# Substitutions in a minibinder against NrdR

The target was the bacterial transcriptional repressor NrdR.

Target sequence: MKCSNCGATDIKVVESRDVADGEAIRRRRECLKCGYRFTTYERLERPNLTVIKRDSTRQLFSRDKLLAGLQHASEKTPVTAMQLESFVARIERELYGRGEPEVSSTDIGELVMRELPALNEVAYVRFASVYRKFRDIGGFERELTRMRQAKQPTTPKSRGKTKKTG

Starting minibinder: QQEFEEESDNEVHLFMPFAGGYMRIIIYLNPDNPDDEEDIEKIKELVRKLNEDIDIDLLLELISLAKKLGYKLELEVNSKDVV

Computed backbone of the complex, before any changes:
């Protein structure tokens, strides 16, 4: 590994720890020549995953693009960078675990919206407003209601009867 | 500055900015009906709270209350480039 500042190869590891549920190793490194410190992550190499967008165009799945969208949705929430890292790792595990070379952007968005309420509900609402491109209040309301119904405990009759108004 | 200018007797605006754009909910009130006075004040209170911090249950309560009164709700979503 070469130092990004001076190109030397004499690099020592000053700290290592497992991250992303043991799926990556974070290492703090120091160049022995120039003293520059930097962080590296070691992850399994993942195959290319093609995202089929709504307009039928294709692009490679980008972990960084997903993370950036989640960061925007999480502004002014208590969600931490570590929580977002773990969340993205779970999404990647699901997507790559299917073993398929392609996935629709709609499927990715639905997966994220299914998992995001457990992390933070406000982040979910902000992300959903971007991904669903709500056109009117009715669509937005339906999404909020679906989220509340999916979150209801296992009380088996919360459907239909929850109109017992409370 | 935003154009929520007219928190007037006739409408209130819930404004949810985020990087890359915003979402706004506009509720058109009917202040001429005195039977609605308490509920209109509740709507205004909910909007004020939500403009400070978004809360899913309060959002649903706001939408439900406005619909119960027969008030029109309008949703604006400015385009965003977060993805």
């Amino acid at each position: 590994m070469k130092c990004s500042n001076c190109g030397a190869t004499d690099i020592k590891v000053v700290e290592s720890r497992d991250v992303a549920d043991g799926e990556a190793i974070r290492r703090r490194r120091e160049c022995l020549k120039c003293g520059y410190r930097f962080t590296t992550y070691e992850r399994l190499e993942r195959p290319n995953l093609t995202v089929i967008k709504r307009d039928s165009t294709r692009q490679l799945f980008s972990r960084d693009k997903l993370l950036a969208g989640l960061q925007h949705a999480s502004e002014k929430t208590p969600v931490t960078a570590m929580q977002l890292e773990s969340f993205v790792a779970r999404i990647e595990r699901e997507l790559y675990g299917r073993g398929e070379p392609e996935v629709s952007s709609t499927d990715i968005g639905e997966l994220v919206m299914r998992e995001l309420p457990a992390l933070n509900e406000v982040a979910y609402v902000r992300f959903a407003s971007v991904y669903r491109k709500f056109r009117d209040i009715g669509g937005f309301e339906r999404e909020l209601t679906r989220m509340r119904q999916a979150k209801q405990p296992t009380t088996p009759k919360s459907r239909g009867k929850t109109k017992k108004t409370g | 500055q935003q154009e929520f200018e007219e928190e007037s007797d006739n409408e209130v605006h819930l404004f949810m900015p985020f990087a890359g754009g915003y979402m706004r909910i506009i509720i058109y009130l009917n202040p001429d009906n005195p039977d609605d006075e308490e509920d209109i004040e509740k709507i205004k209170e909910l909007v004020r709270k939500l403009n400070e911090d978004i809360d899913i249950d309060l959002l649903l309560e706001l939408i439900s209350l406005a619909k119960k009164l027969g008030y029109k709700l309008e949703l604006e979503v400015n385009s965003k480039d977060v993805v």

All structures and binding outcomes described here were computed, and none was checked by experiment.

## 1. M23P+D57Y+L73G

The first mutant was M23P+D57Y+L73G, and predicted binding was greatly diminished. It could not be placed reliably on the target. In the starting binder, Met23 lay against target Ser129 and Phe140, Asp57 formed a salt bridge with target Arg148, and Leu73 touched target Ile137. Proline and glycine both tend to destabilize strands, so the sheet may have suffered along with the salt bridge.

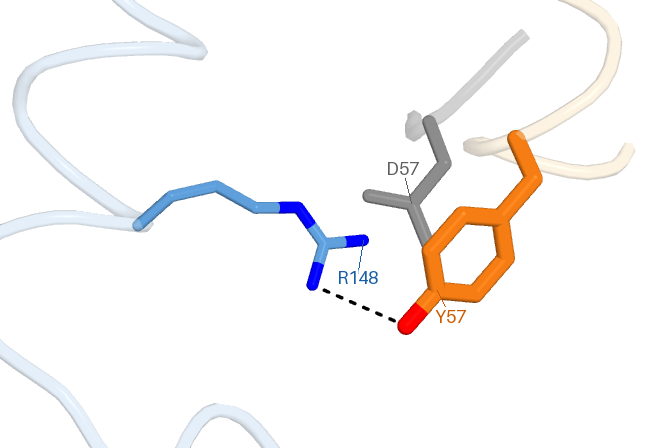
D57Y beside target Arg148, with the old side chain gray, the new one orange and the target blue. Only one of the repeated predictions is pictured each time, with dashes for its possible hydrogen bonds; the text counts only contacts that most of the models share.

## 2. I25S+D57N+L75K

I25S+D57N+L75K was predicted to be a far worse binder than the running best, still the starting design. Again no trustworthy complex emerged. From the binder's sheet, Ile25 had covered target Ile137 and Phe140, and Leu75 had met target Phe134, Asp136 and Ile137. Serine and lysine probably suited this largely nonpolar patch poorly, while Asn57 gave up the charge facing target Arg148.

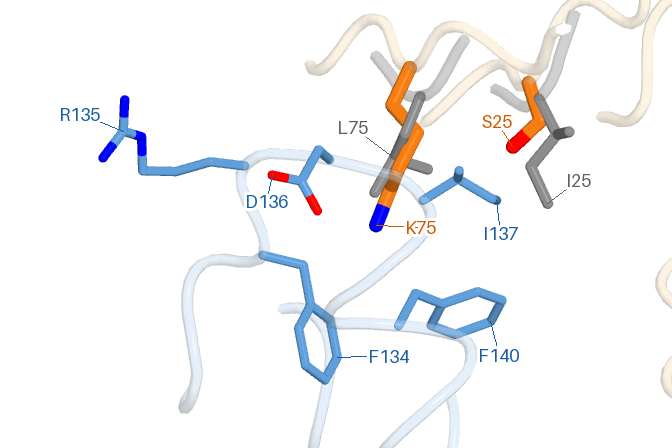
L75K and I25S near target Phe134, Ile137 and Phe140, with the mutant laid onto the earlier pose.

## 3. V77N+K80R+V83I

In the predictions, V77N+K80R+V83I performed better than the running best and replaced it. The binder's terminal Val83 had only grazed target Lys65, whereas Ile83 settled against target Ser105 and Ile108. Asn77 made firmer contact than the valine had, reaching target Lys133, and Arg80 stayed peripheral. Binder Met16 also picked up target Phe140. A better anchored tail was a plausible explanation, though no substitution was isolated.

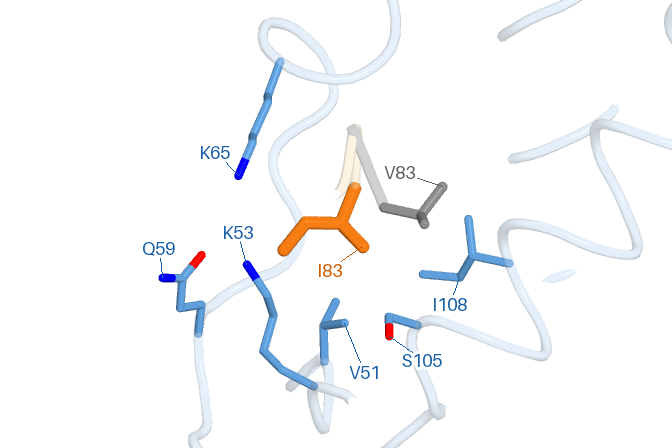
V83I with target Lys65, Ser105 and Ile108, the old binder laid onto the new pose.

## 4. M16I+I56V+L75I

Next came M16I+I56V+L75I, which enhanced predicted binding and was carried forward. On the binder's first strand, Ile16 exchanged the methionine's contact with target Phe140 for the target helix bearing Val125, Arg126 and Ser129. Val56, in the second helix, kept target Glu121, Met147 and Arg148 but lost Val125 and Leu144. Ile75 retained the leucine's partners, and binder Met23 gained target Phe134. The two β-branched isoleucines may have suited their strands and helped seat the sheet.

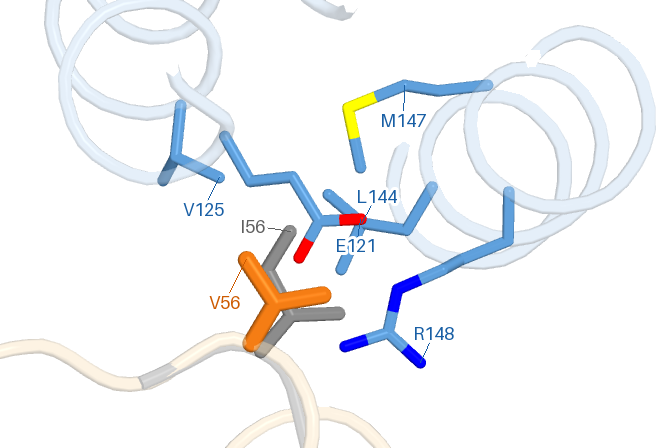
I56V among target Glu121, Val125, Leu144, Met147 and Arg148.

## 5. I75M+R80W+I83L

I75M+R80W+I83L was modelled as a worse binder than the running best. Met75 added target Phe140 to its neighbours, and Trp80 rested on target Val130, which the arginine had merely brushed. Leu83 kept the tail's nonpolar contacts but lost a backbone hydrogen bond to target Lys65. That loss, or the flexibility of methionine, may have outweighed the extra contact.

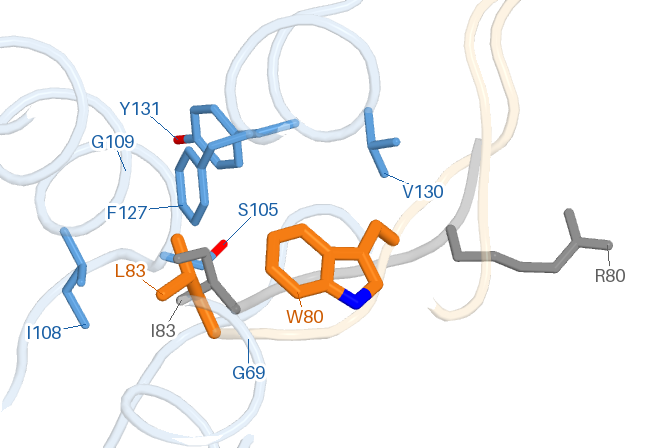
I83L and R80W with target Ile108, Phe127, Val130 and Tyr131.

## 6. L73A+V82A+I83L

The computed performance of L73A+V82A+I83L was on par with the running best, which stayed in place. Ala73 still reached target Ile137, while Ala82 lost the valine's contact with target Phe127. This time Leu83 preserved the backbone hydrogen bonds to target Lys53 and Lys65. Binder positions 73 and 82 apparently tolerated trimming, and I83L alone became a less likely cause of the previous decline.

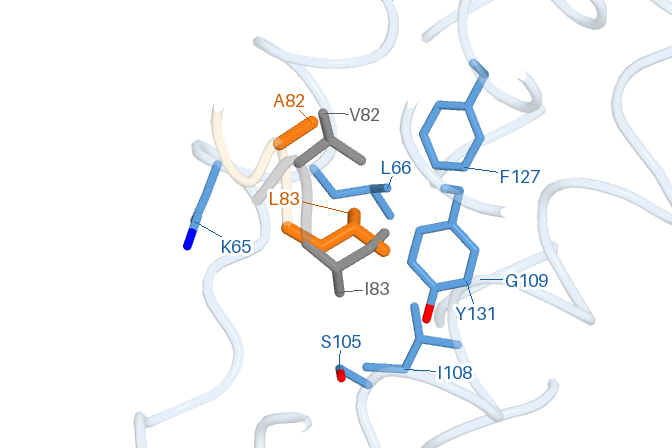
I83L and V82A with target Lys65, Ile108, Phe127 and Tyr131.

## 7. F18A+M23Q+L73Y

With F18A+M23Q+L73Y, predicted binding fell sharply. Binder Phe18 had spread across target His72, Ala73, Arg126, Phe127 and Val130, a surface that alanine hardly reached. Gln23 hydrogen-bonded to target Ser129 but surrendered the methionine's contacts with target Phe134 and Phe140. Tyr73 bonded to the backbone of target Ile137. The new polar interactions seemed a poor exchange for nonpolar packing, although the cost could not be assigned to one site.

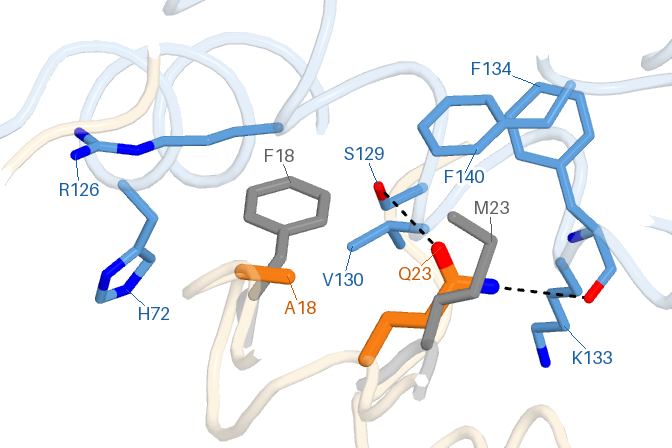
F18A and M23Q with target His72, Ser129, Val130, Phe134 and Phe140.

## 8. F18I+M23V+I25R

F18I+M23V+I25R was a much poorer predicted binder than the running best. Ile18 retained only target Val130, and Val23 only target Ser129. Arg25 hydrogen-bonded to that serine, but left target Ile137 and brought a charge beside target Phe134 and Phe140. Binder Ile75 also came away from target Asp136 and Ile137. As in the preceding mutant, a disturbed hydrophobic patch was a likely cause.

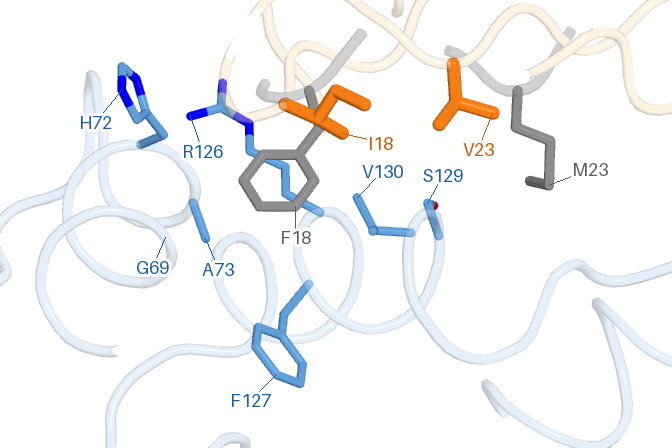
F18I and M23V with target His72, Phe127, Ser129 and Val130.

## 9. P17R+I54L+R80K

P17R+I54L+R80K outperformed the running best in the calculations and took its place. The contacts explained little of this. Leu54 sat against target Val122 and Val125 as the isoleucine had, while Arg17 and Lys80 remained at the fringes of target Arg126 and Val130, respectively. The visible gain was a backbone hydrogen bond between binder Glu52 and target Lys76, perhaps reflecting a small adjustment of the nearby binder loop.

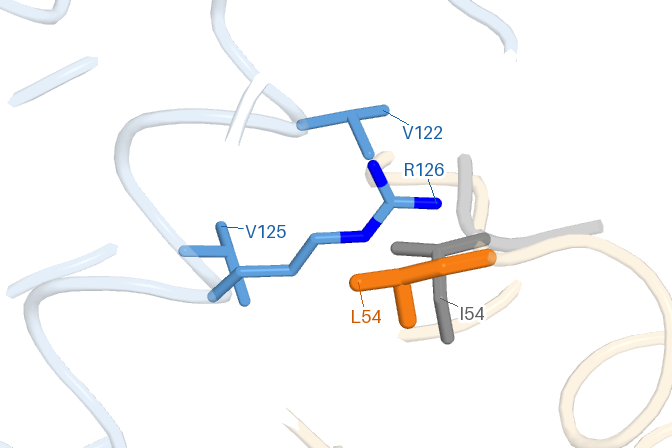
I54L beside target Val122, Val125 and Arg126.

## 10. E37A+I43V+K49E

The next mutant, E37A+I43V+K49E, left predicted binding essentially unaffected and was not kept. All three positions lay in the binder's first helix and made no persistent contact with the target before or after, which fitted the result. Binder Ser79 gained a hydrogen bond to the backbone of target Val130 without evident benefit.

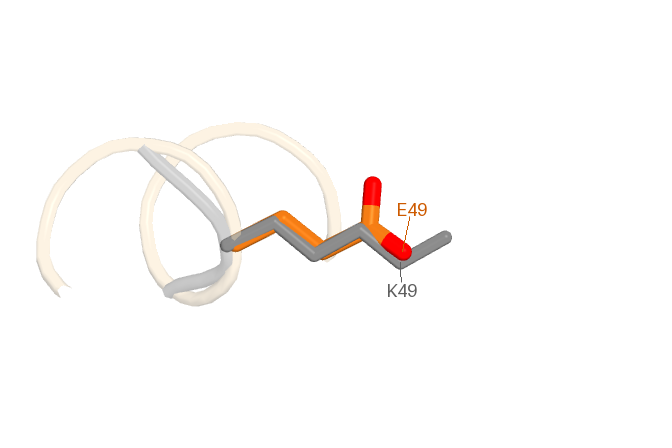
K49E, with the old binder laid onto the new pose and no target residue near enough to draw.

## 11. F18N+P31V+L73M

F18N+P31V+L73M was predicted to be about as good a binder as the running best, which was retained. Asn18 replaced the broad aromatic contact with a hydrogen bond to target Ser129, while still touching target Val130. Met73 stayed on target Ile137, and loop position 31 lay outside the interface. Binder Phe18 thus looked more dispensable than its footprint suggested, shifting suspicion in mutants 7 and 8 toward the other substitutions, notably those at Met23.

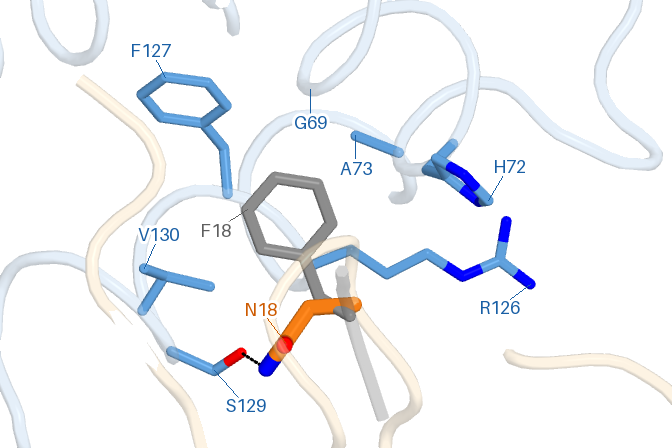
F18N with target His72, Phe127, Ser129 and Val130.

## 12. F18Y+L59E+N77L

In the modelling, F18Y+L59E+N77L performed far worse than the running best. Tyr18 held only target His72 and Val130, and Leu77 could not make the asparagine's hydrogen bond to the backbone of target Phe134. Glu59, in the binder's second helix, lay against target Phe140 and Leu144 just as the leucine had. Those unchanged neighbours probably concealed a penalty, since burying a carboxylate among nonpolar groups strips away its water without replacing it.

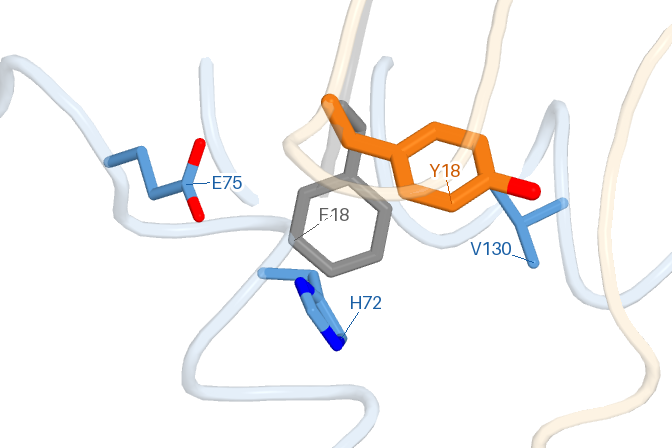
F18Y with target His72, Glu75 and Val130, the old binder laid onto the new pose.

## 13. L54A+V56S+I75F

The combination L54A+V56S+I75F severely diminished predicted binding. No dependable pose was found, leaving only the old contacts as a guide. Binder Leu54 had covered target Val122 and Val125, and Val56 had leaned on target Glu121 and Arg148. Alanine and serine presumably offered too little nonpolar surface there, while Phe75 may have been too bulky beside target Phe134, Asp136 and Ile137.

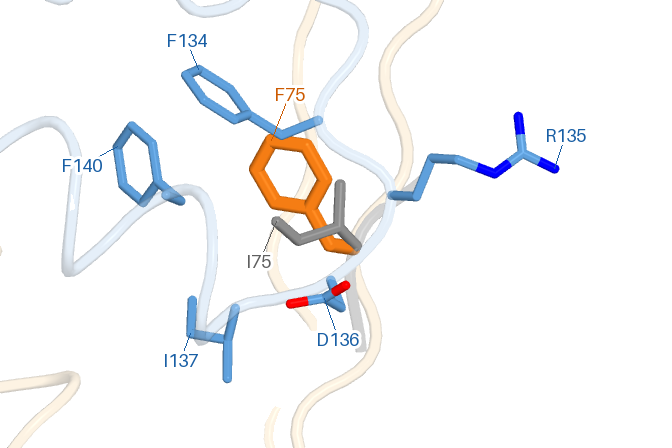
I75F near target Phe134, Asp136 and Ile137, with the mutant laid onto the earlier pose.

## 14. I16L+F18T+E52D

I16L+F18T+E52D was computed to be a weaker binder than the running best. Leu16 lost the isoleucine's hold on target Val125, Arg126 and Ser129, Thr18 met only that serine, and Asp52 lacked the backbone hydrogen bond to target Lys76. Binder Asn77 also lost its bond to target Phe134. New interactions, including a salt bridge from binder Arg17 to target Glu75, suggested that the first strand had shifted without making up the losses.

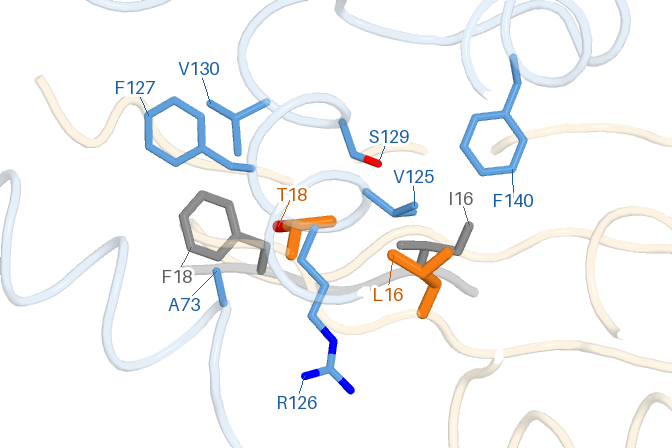
F18T and I16L with target Val125, Arg126, Ser129 and Val130.

## 15. R17A+F18Q+I63L

R17A+F18Q+I63L performed roughly level with the running best in the predictions and was not adopted. Ala17 remained marginal, and Leu63 kept target Ile137 and Phe140 while losing Glu141. Gln18 made no lasting contact at all, reinforcing the impression that the aromatic ring was optional. A new hydrogen bond from binder Asn77 to the backbone of target Ser129 may have provided some compensation.

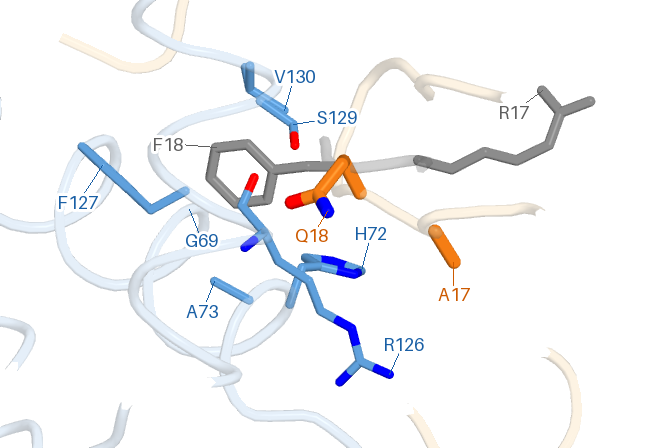
F18Q and R17A with target His72, Arg126, Phe127 and Val130.

## 16. G21K+L54F+L73W

With G21K+L54F+L73W, modelled binding was greatly reduced. Each larger side chain found the target: Lys21 met Val130, Phe54 stayed on Val122 and Val125, and Trp73 stayed on Ile137. Elsewhere, however, binder Ile16 lost target Val125, binder Ile75 lost target Ile137, and the backbone bond from binder Glu52 to target Lys76 disappeared. The added bulk may have propped the surfaces apart.

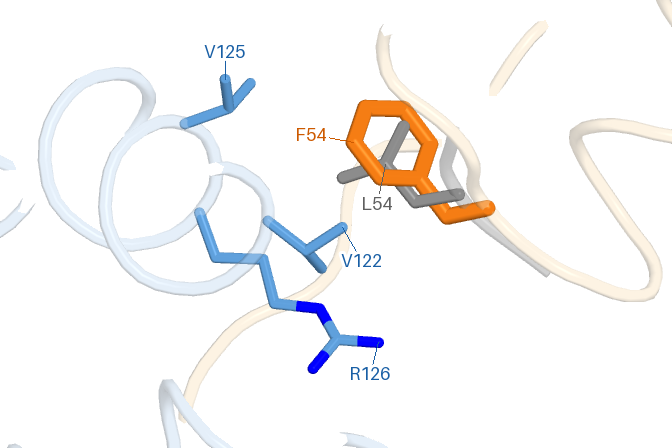
L54F beside target Val122, Val125 and Arg126.

## 17. D53W+V56W+I63L

D53W+V56W+I63L was predicted to bind far less well than the running best. Trp53 removed the aspartate's salt bridge to target Lys76, and the bridge from binder Lys67 to target Glu141 went too. Trp56 reached target Val125, Leu144 and Met147 but gave up Arg148. Because I63L had been tolerated in mutant 15, the tryptophans were the likelier cause, through lost charge pairing, crowding or both.

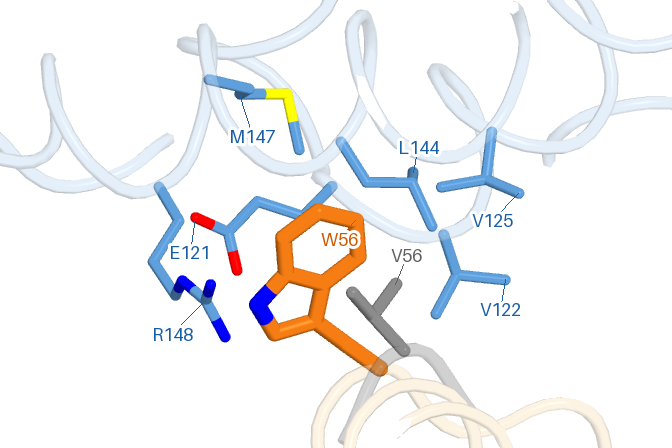
V56W among target Glu121, Val125, Leu144, Met147 and Arg148.

## 18. R17H+L73I+D81K

R17H+L73I+D81K fared worse than the running best in the calculations. His17 stayed at the edge of target Arg126, and Ile73 kept target Ile137. The clearest change was in the binder's tail, where Asp81 had paired with target Lys53 and Lys81 found no stable partner. Binder Val82 and Ile83 lost target Phe127 and Ile108, respectively, suggesting that the charge reversal had loosened the tail.

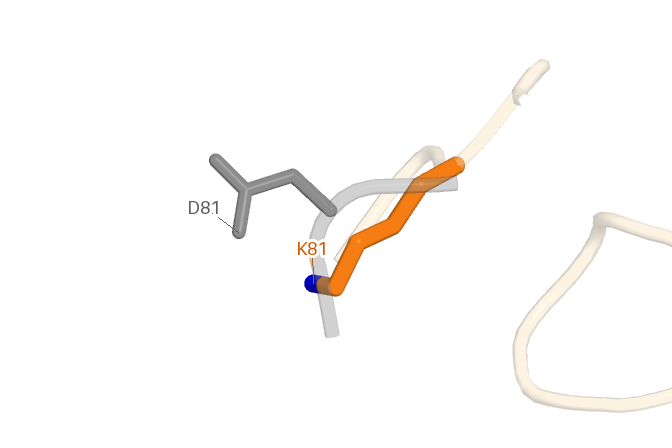
D81K, with the old binder laid onto the new pose and no target residue close enough to show.

## The best design and what the predictions favored

The best design was mutant 9, which accumulated V77N+K80R+V83I, M16I+I56V+L75I and P17R+I54L+R80K, returning position 80 to its original lysine. It was predicted to bind far better than the start, with a confidently modelled interface.

Final sequence: QQEFEEESDNEVHLFIRFAGGYMRIIIYLNPDNPDDEEDIEKIKELVRKLNEDLDVDLLLELISLAKKLGYKLEIENNSKDVI

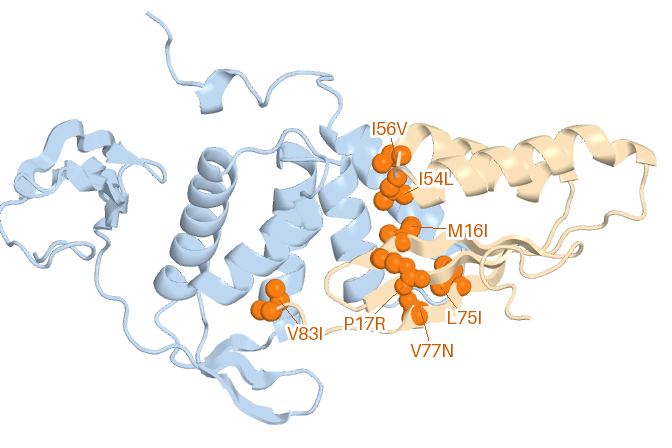
The whole final complex, with the target pale blue, the binder pale orange and side chains that differ from the start as orange spheres.

Since substitutions always came in groups, the preferences of single positions remained inferences. The predictions chiefly favored medium-sized nonpolar side chains over target Phe134, Ile137, Phe140 and Leu144, supplied by binder Met23, Ile25, Leu59, Leu60, Ile63 and Ile75. Along the target helix from Glu121 to Ser129, they favored the similarly compact Ile16, Leu54 and Val56.

Around this core, the favored design had binder Asn77 bonded to the backbone of target Phe134, and Ile83 seated against target Ile108 and Phe127. Complementary charges lined the rim, with binder Asp53, Asp57, Lys67 and Asp81 facing target Lys76, Arg148, Glu141 and Lys53, respectively. There was latitude at binder position 18, which accepted asparagine or glutamine, and at 73, which accepted alanine or methionine.

The predictions argued against polar or charged residues at binder positions 23, 25, 59 and 75, proline or glycine substitutions in the contacting strands, and removal of the rim's salt bridges. Mutants with aromatic residues at 54, 56, 73 or 75 also fared badly, as did the one that shrank both 54 and 56, so the modelled preference was for closely fitting aliphatic side chains.